Nanobody variants against a bacterial DUF370 protein

A phenylalanine on a loop, with lysine and arginine nearby, marked this site on the target, a bacterial DUF370 domain-containing protein. All structures here were predicted, and every binding outcome was inferred from them rather than measured.

Target: MFLHLGADMVVPLRDVISITDLKSAQSGINSEFLKKMRDEKRIFDISENDPKSFIITTNKVYLSAISSLTLKKRAGHFQIYENI

Starting nanobody: DVQLVESGGGLVQAGGSLRLSCAASGFTISDYNMYWGRQAPGKGREWVSGIPWDDDGTAYASSVKGRFTISRDNAKNTLYLQMNNLKPEDTALYYCAREKENSDSYYGDEGVHWGQGTQVTVSS

Structure prediction before any mutation:
């Protein structure tokens, strides 16, 4: 099963760790994480200059133009929470 | 020391093809996410395509999907954009880009090094 992230990009759903709204991510702890991932060249930007969400996978982070709500609906039962 | 030099632009009739090249120097192209963007007269710069450092998936704007193909040749340190079935609305200055290191920007023009661009003009 695959998740379509926009810009003709799909990822295996099993590789998706989290889906987060970018506005929420730009405040607090998530902004430091995104800066670190950018500095380590692990963010692949496919947002077409209109980023709305970021998607953490097992090997890279994507910036997407598709809202986190829409992506979660596409994933069906997928939740943004990781099991501890 | 980072340089990106685009070439391969020109005048072409609608329905035609061009292949753009971006010769990179001062860095190893396979270590970075690489992108193509374009800017038409009177418009802002538009993201066109991207290829991640690990070559695991290529991405395309909806306006060029199925017509453009991004690739790179790591031995030549060169990025390519194959453009097929060109339309007048593809007329623009085309830029390649490498993401910046240690940037405070997550995306957009401030997060990348841009080349000087190569002009593509598609006549009807």
């Amino acid at each position: 099963m695959f998740l379509h992230l926009g810009a003709d990009m799909v990822v295996p759903l099993r590789d998706v760790i989290s889906i987060t709204d970018l506005k929420s991510a730009q405040s607090g702890i998530n902004s430091e994480f995104l800066k670190k991932m950018r500095d380590e060249k692990r963010i692949f930007d496919i947002s077409e200059n209109d980023p709305k969400s970021f998607i953490i996978t097992t090997n890279k982070v994507y910036l997407s133009a598709i809202s986190s709500l829409t992506l979660k609906k596409r994933a069906g039962h997928f939740q943004i929470y990781e099991n501890i | 020391d980072v340089q990106l030099v685009e070439s391969g632009g020109g005048l072409v009739q609608a329905g035609g093809s061009l292949r753009l090249s971006c010769a990179a120097s001062g860095f190893t192209i396979s270590d970075y996410n690489m992108y193509w963007g374009r800017q038409a007269p009177g418009k802002g710069r538009e993201w066109v395509s991207g290829i991640p450092w690990d070559d695991d998936g290529t991405a395309y704007a909806s306006s060029v999907k199925g017509r453009f193909t991004i690739s790179r040749d790591n031995a030549k340190n060169t990025l390519y954009l194959q453009m097929n079935n060109l339309k007048p609305e593809d007329t623009a200055l085309y830029y390649c880009a490498r993401e910046k290191e240690n940037s405070d920007s997550y995306y957009g023009d401030e997060g990348v090094h841009w080349g000087q661009g190569t002009q593509v003009t598609v006549s009807s």

That phenylalanine, target F44, lay against the nanobody's N33 and Y35 in CDR1 and P52 and A59 in CDR2. Each round edited the working design, the best so far, and was compared with it.

Round 1 paired P52K in CDR2 with Y106S in CDR3 and was predicted to diminish binding sharply. P52 had rested against target F44 and K60, while Y106 had met target L34 and hydrogen-bonded to the backbone of S31. No reliable pose emerged. Charge repulsion from K60 or the loss of either ring could have been responsible.

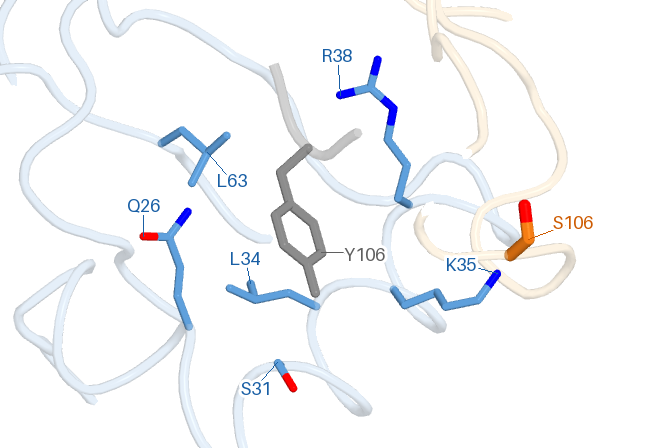
Y106S overlaid on the earlier pose, with the old side chain gray, the new one orange and target residues, including S31 and L34, blue. Here and below, any dashes link polar atoms that lie close in one sampled model; only those that persist from model to model count as bonds in the text.

In round 2, N33R in CDR1 was predicted to diminish binding greatly. The asparagine had hydrogen-bonded to the backbone of target I43 and touched F44. The variant could not be placed reliably, perhaps because arginine was too long for that space.

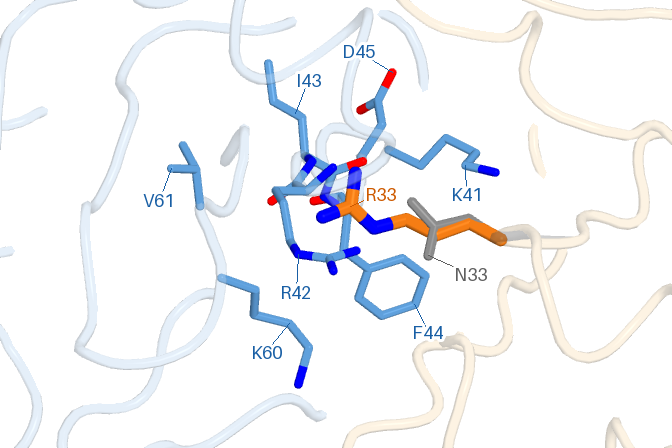
N33R overlaid on the earlier pose near target I43 and F44.

Round 3 made D109N in CDR3, which was predicted to boost binding. The aspartate had lacked a steady partner, whereas the asparagine formed hydrogen bonds with target N49. An amide can donate as well as accept such bonds, which may explain the gain. D109N entered the working design.

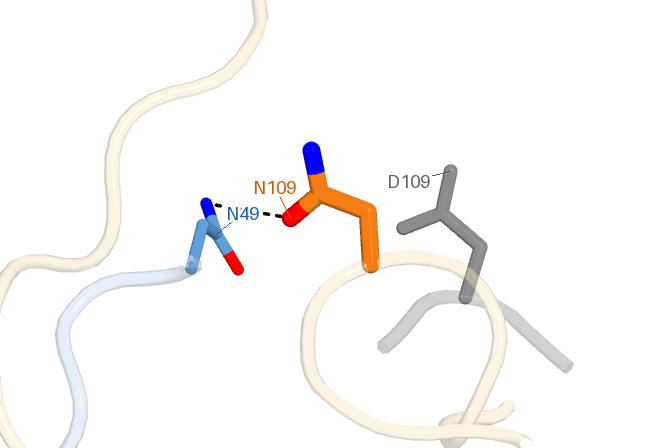
D109N beside target N49.

Round 4 combined Y107F with the reversal N109D, leaving predicted binding about the same. The bonds to target N49 vanished, and position 107 left target R38, F54 and L63. Binder Y106 picked up R38 and F54, possibly compensating. Neither edit was kept.

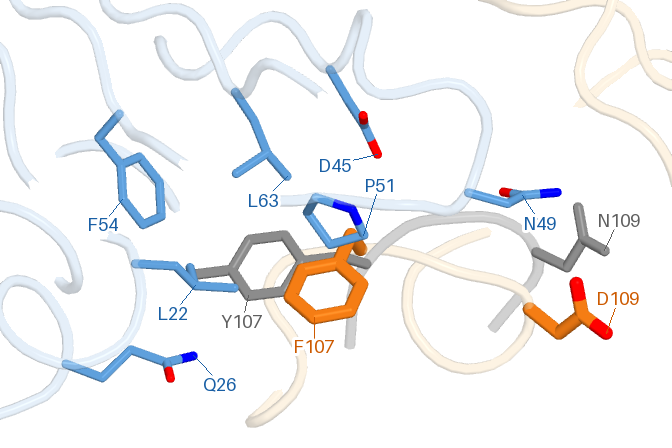
Y107F and N109D with target D45, N49, F54 and L63.

Y35L, in round 5, was predicted to diminish binding severely. This CDR1 tyrosine had lain against target F44 and D45 and hydrogen-bonded to the D45 backbone. Leucine held no steady contact, probably because it is shorter and lacks a hydroxyl.

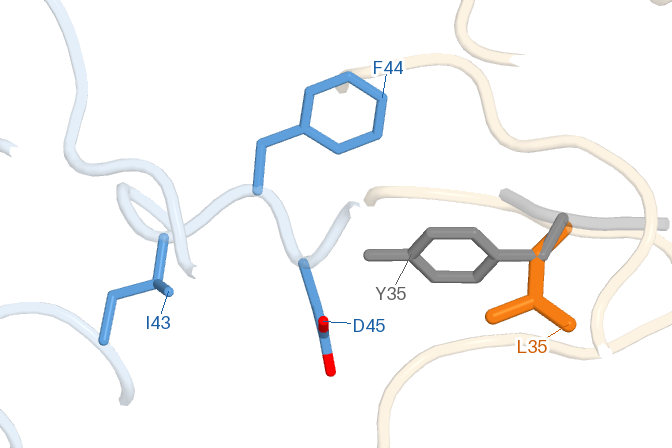
Y35L near target I43, F44 and D45.

Round 6 tried G57L in CDR2 and was predicted to diminish binding markedly. Both residues only grazed target M9 and F44, but binder P52, W53 and D56 lost contacts with target K60, even as D55 gained a salt bridge to it. Replacing the flexible glycine may have reshaped the loop.

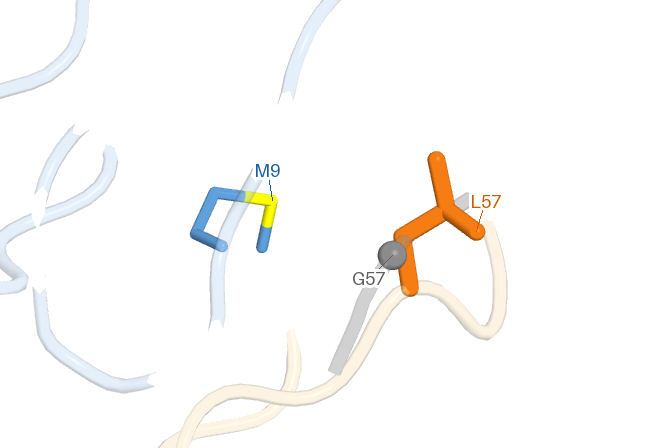
G57L beside target M9.

The neighboring edit D56I, in round 7, was predicted to diminish binding. Isoleucine kept a backbone hydrogen bond to target K60 but lost the salt bridge to it and the hydrogen bond to target N59. A hydrophobic side chain seemed ill suited to this polar patch.

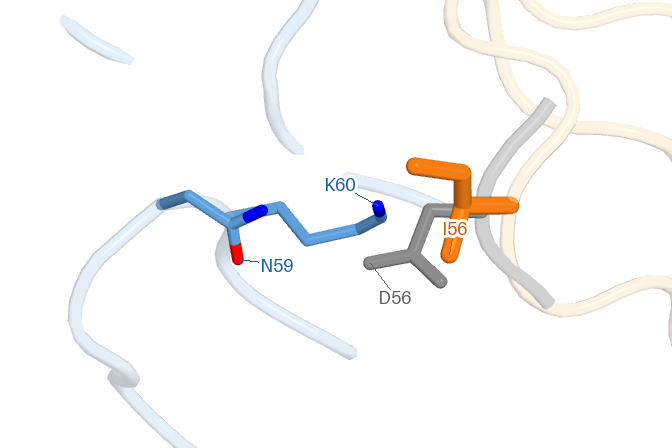
D56I with target N59 and K60.

Round 8 introduced Y35A, which was predicted to diminish binding drastically. No dependable pose remained. Like leucine, alanine presumably could not replace the ring against target F44 or the hydrogen bond to D45.

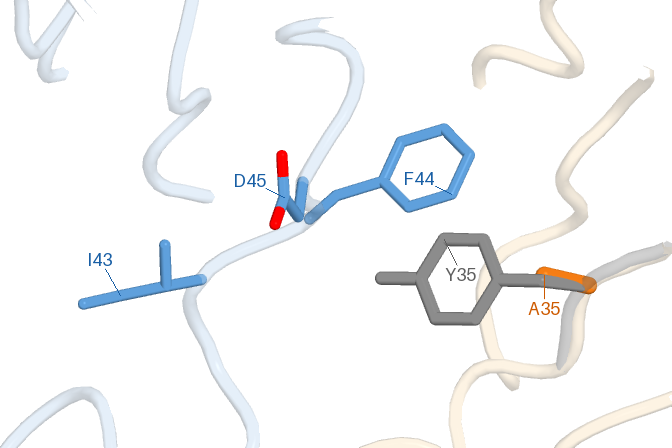
Y35A overlaid on the earlier pose near target F44 and D45.

Together, G57H in CDR2 and S103R in CDR3 were predicted to diminish binding steeply in round 9. G57 had skimmed target M9 and F44, and S103 had made a backbone hydrogen bond to target R38. Without a trustworthy pose, bulk at 57 and repulsion from R38 both remained possible causes.

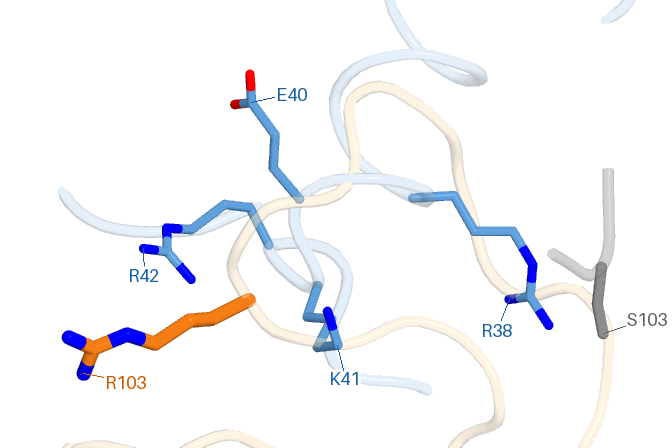
S103R overlaid on the earlier pose near target R38 and K41.

Round 10 brought P52W and Y107S, a pair predicted to diminish binding greatly. The complex could not be modelled with confidence. Tryptophan may have crowded the proline's seat against target F44 and K60, while serine removed a ring that had met target R38, F54 and L63.

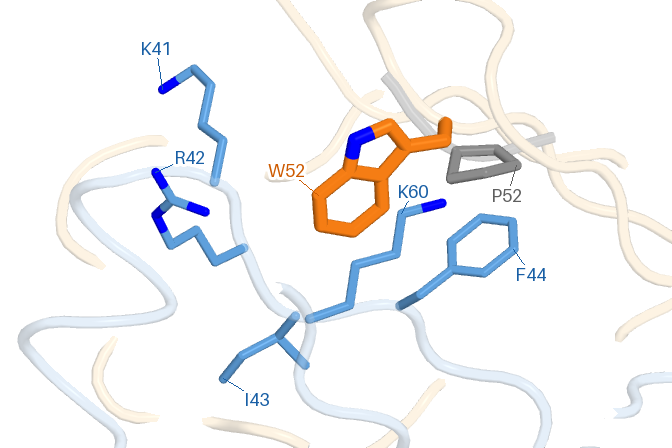
P52W near target F44 and K60.

In round 11, Y35I with W53Q in CDR2 was predicted to diminish binding sharply. Y35 had covered target F44 and D45, and W53 had lain along target K41, R42 and K60, whose long, cationic side chains suit an aromatic face. No firm pose was found, and either loss could have mattered.

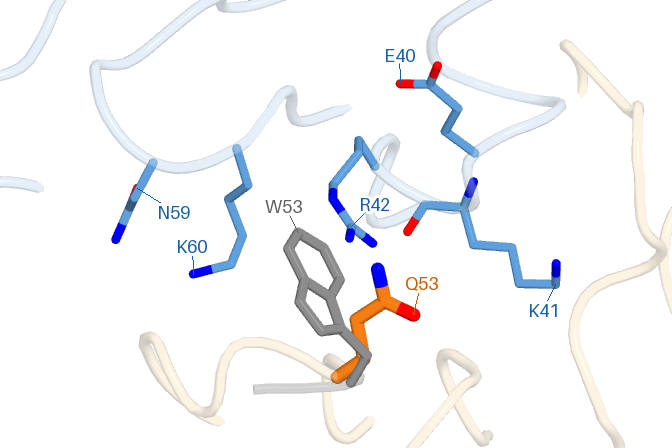
W53Q overlaid on the earlier pose near target K41, R42 and K60.

Round 12 joined D55G in CDR2 to Y107Q in CDR3 and was predicted to boost binding. Neither new residue held a steady contact. As position 107 released target R38, F54 and L63, however, binder Y106 settled against L22, R38 and F54. That handover may have outweighed the losses, including binder D56's salt bridge to target K60. Both edits were carried forward, their separate effects unknown.

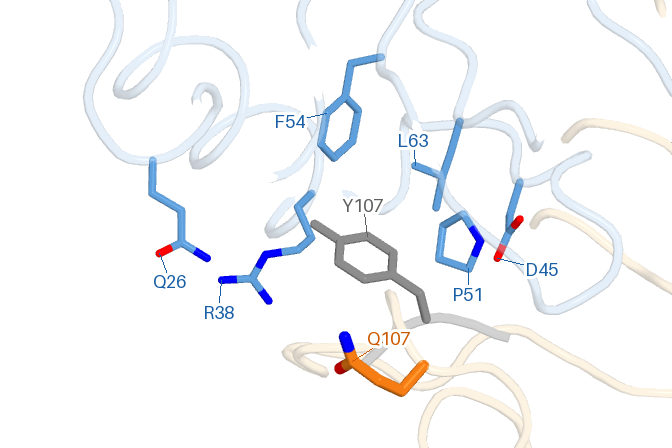
Y107Q with target R38, F54 and L63.

G57I and the CDR3 edit E99L, in round 13, were predicted to diminish binding severely. G57 had made only glancing contact, as had E99 with target K41 and I43. The pose was uncertain, but the result fitted a need for glycine at 57, and losing an acid near K41 may have contributed.

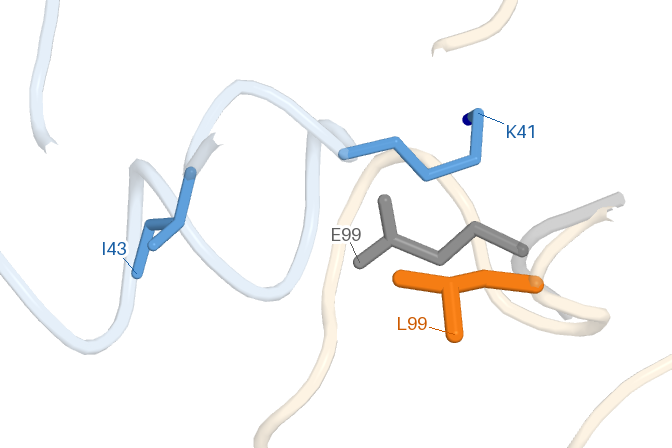
E99L overlaid on the earlier pose near target K41 and I43.

Round 14 placed G50Y and T58V in CDR2 and was predicted to diminish binding greatly. G50 had brushed target F44, and T58 target M9. The variant had no convincing pose. Possibly the tyrosine found no room beside F44, though the valine's effect was not isolated.

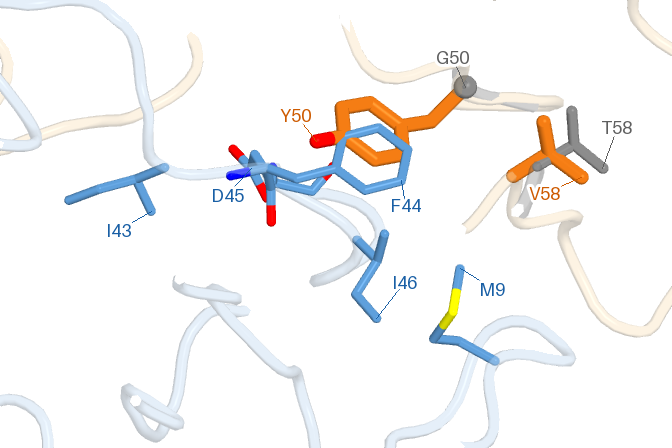
G50Y and T58V overlaid on the earlier pose near target M9 and F44.

With W53Y and the CDR3 edit D104N, round 15 was predicted to diminish binding markedly. Tyrosine retained target R42 but lost K60, and binder Y106 slipped off target F54. N104 gained a backbone hydrogen bond to target R38. The broader tryptophan ring may have been needed to span R42 and K60.

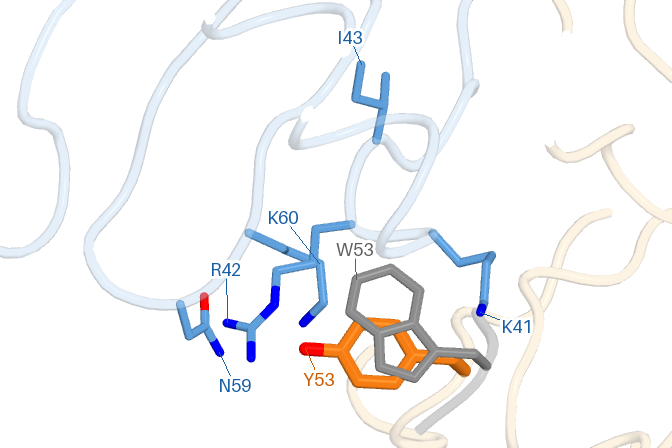
W53Y near target R42 and K60.

Round 16 added K100Y and G108F in CDR3, and these were predicted to boost binding. G108 had only grazed target N49, whereas F108 pressed against D45 and N49 and made a backbone hydrogen bond to the latter. Y100 lightly touched target K41, where lysine had held no steady contact, and framework W47 gained contacts with target D45 and I46. F108 looked the likelier contributor, but was not tested alone. Both edits joined the working design.

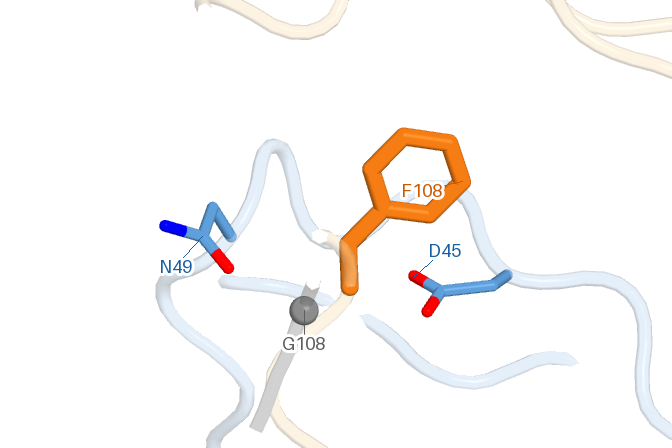
G108F with target D45 and N49.

In round 17, I51N and A59F in CDR2 were predicted to diminish binding drastically. I51 had scarcely reached target F44, while A59 had nestled among target A7, F44 and I46. No reliable pose resulted. Phenylalanine may have overfilled that niche, or asparagine may have unsettled the loop.

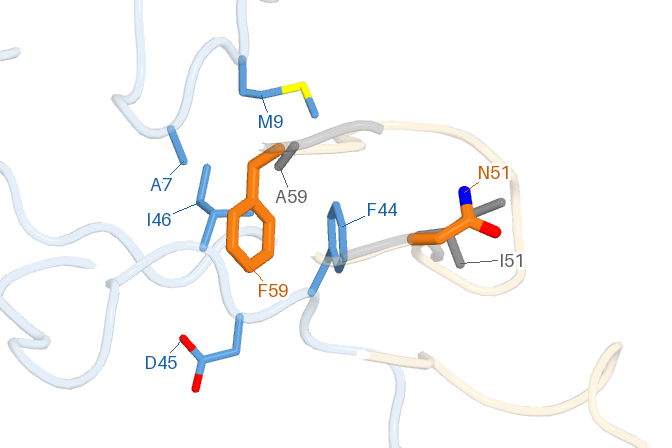
A59F and I51N overlaid on the earlier pose near target A7, F44 and I46.

Round 18 combined P52D with W53Q and was predicted to diminish binding steeply. D52 kept target F44 and formed a salt bridge with K60, but Q53 gave up the packing against R42 and K60, and binder D56 lost its backbone bond to K60. Charge pairing apparently could not make up for those losses.

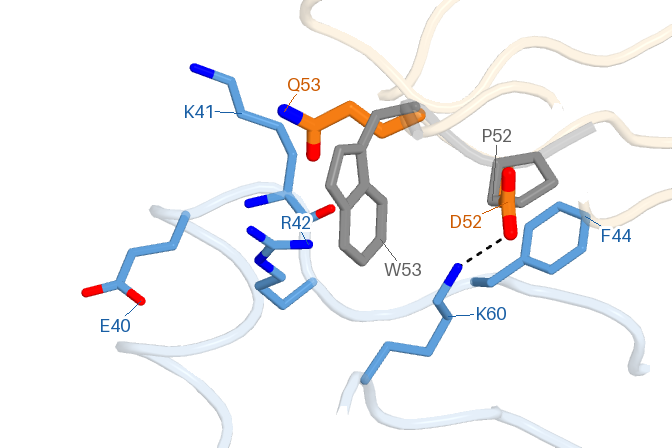
P52D and W53Q with target R42, F44 and K60.

After S105T and Y106F in CDR3, in round 19, predicted binding was essentially unchanged. Threonine lost a faint contact with target R38. Phenylalanine retained target L22, R38, F54 and L63 and added Q26, suggesting that the ring mattered more than the hydroxyl. Neither edit was kept.

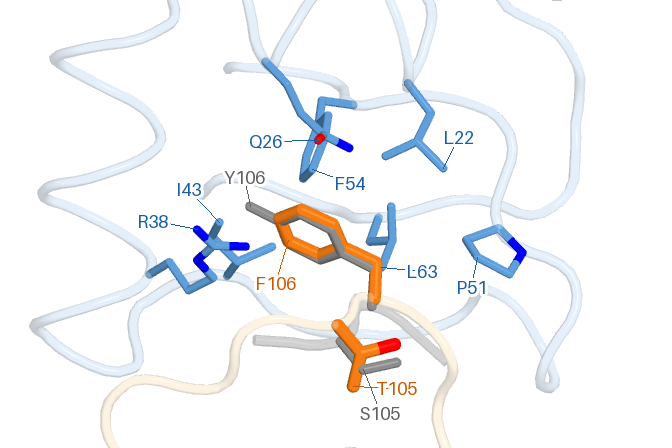
Y106F and S105T with target L22, R38, F54 and L63.

The best design overall came from round 16. It carried D55G, K100Y, Y107Q, G108F and D109N, which together were predicted to boost binding greatly over the start, with a confidently modelled interface.

Final nanobody: DVQLVESGGGLVQAGGSLRLSCAASGFTISDYNMYWGRQAPGKGREWVSGIPWDGDGTAYASSVKGRFTISRDNAKNTLYLQMNNLKPEDTALYYCAREYENSDSYQFNEGVHWGQGTQVTVSS

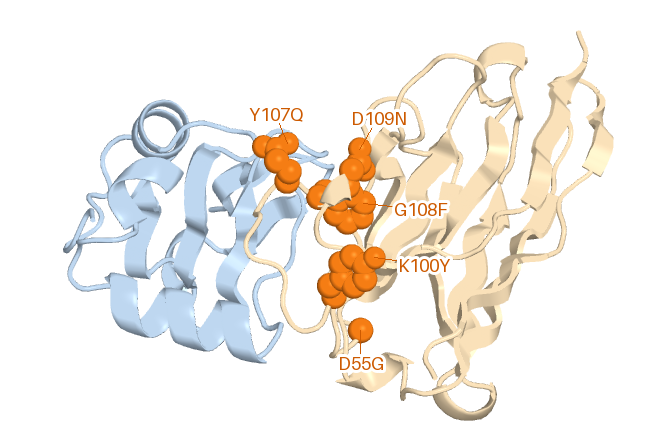
The final complex, with the target pale blue, the binder pale orange and side chains that differ from the start as orange spheres.

The predictions favored a close fit around target F44: a short amide at binder position 33, tyrosine at 35, and compact proline and alanine at 52 and 59. Target R42 and K60 were best served by tryptophan at 53, with aspartates at 54 and 56 beside the lysine. Framework W47, Y60 and K65 extended the interface over target A7 and D8, but were never varied.

In CDR3, the predictions favored an aromatic ring at 106 against target L22, R38, F54 and L63, and phenylalanine at 108 with asparagine at 109 beside target N49, while 107 needed no ring. They disfavored arginine at 33, smaller side chains at 35, a hydrophobic one at 56 and bulk at 57. On the weaker evidence of paired edits, they also argued against replacing W53 or enlarging 50, 52 or 59.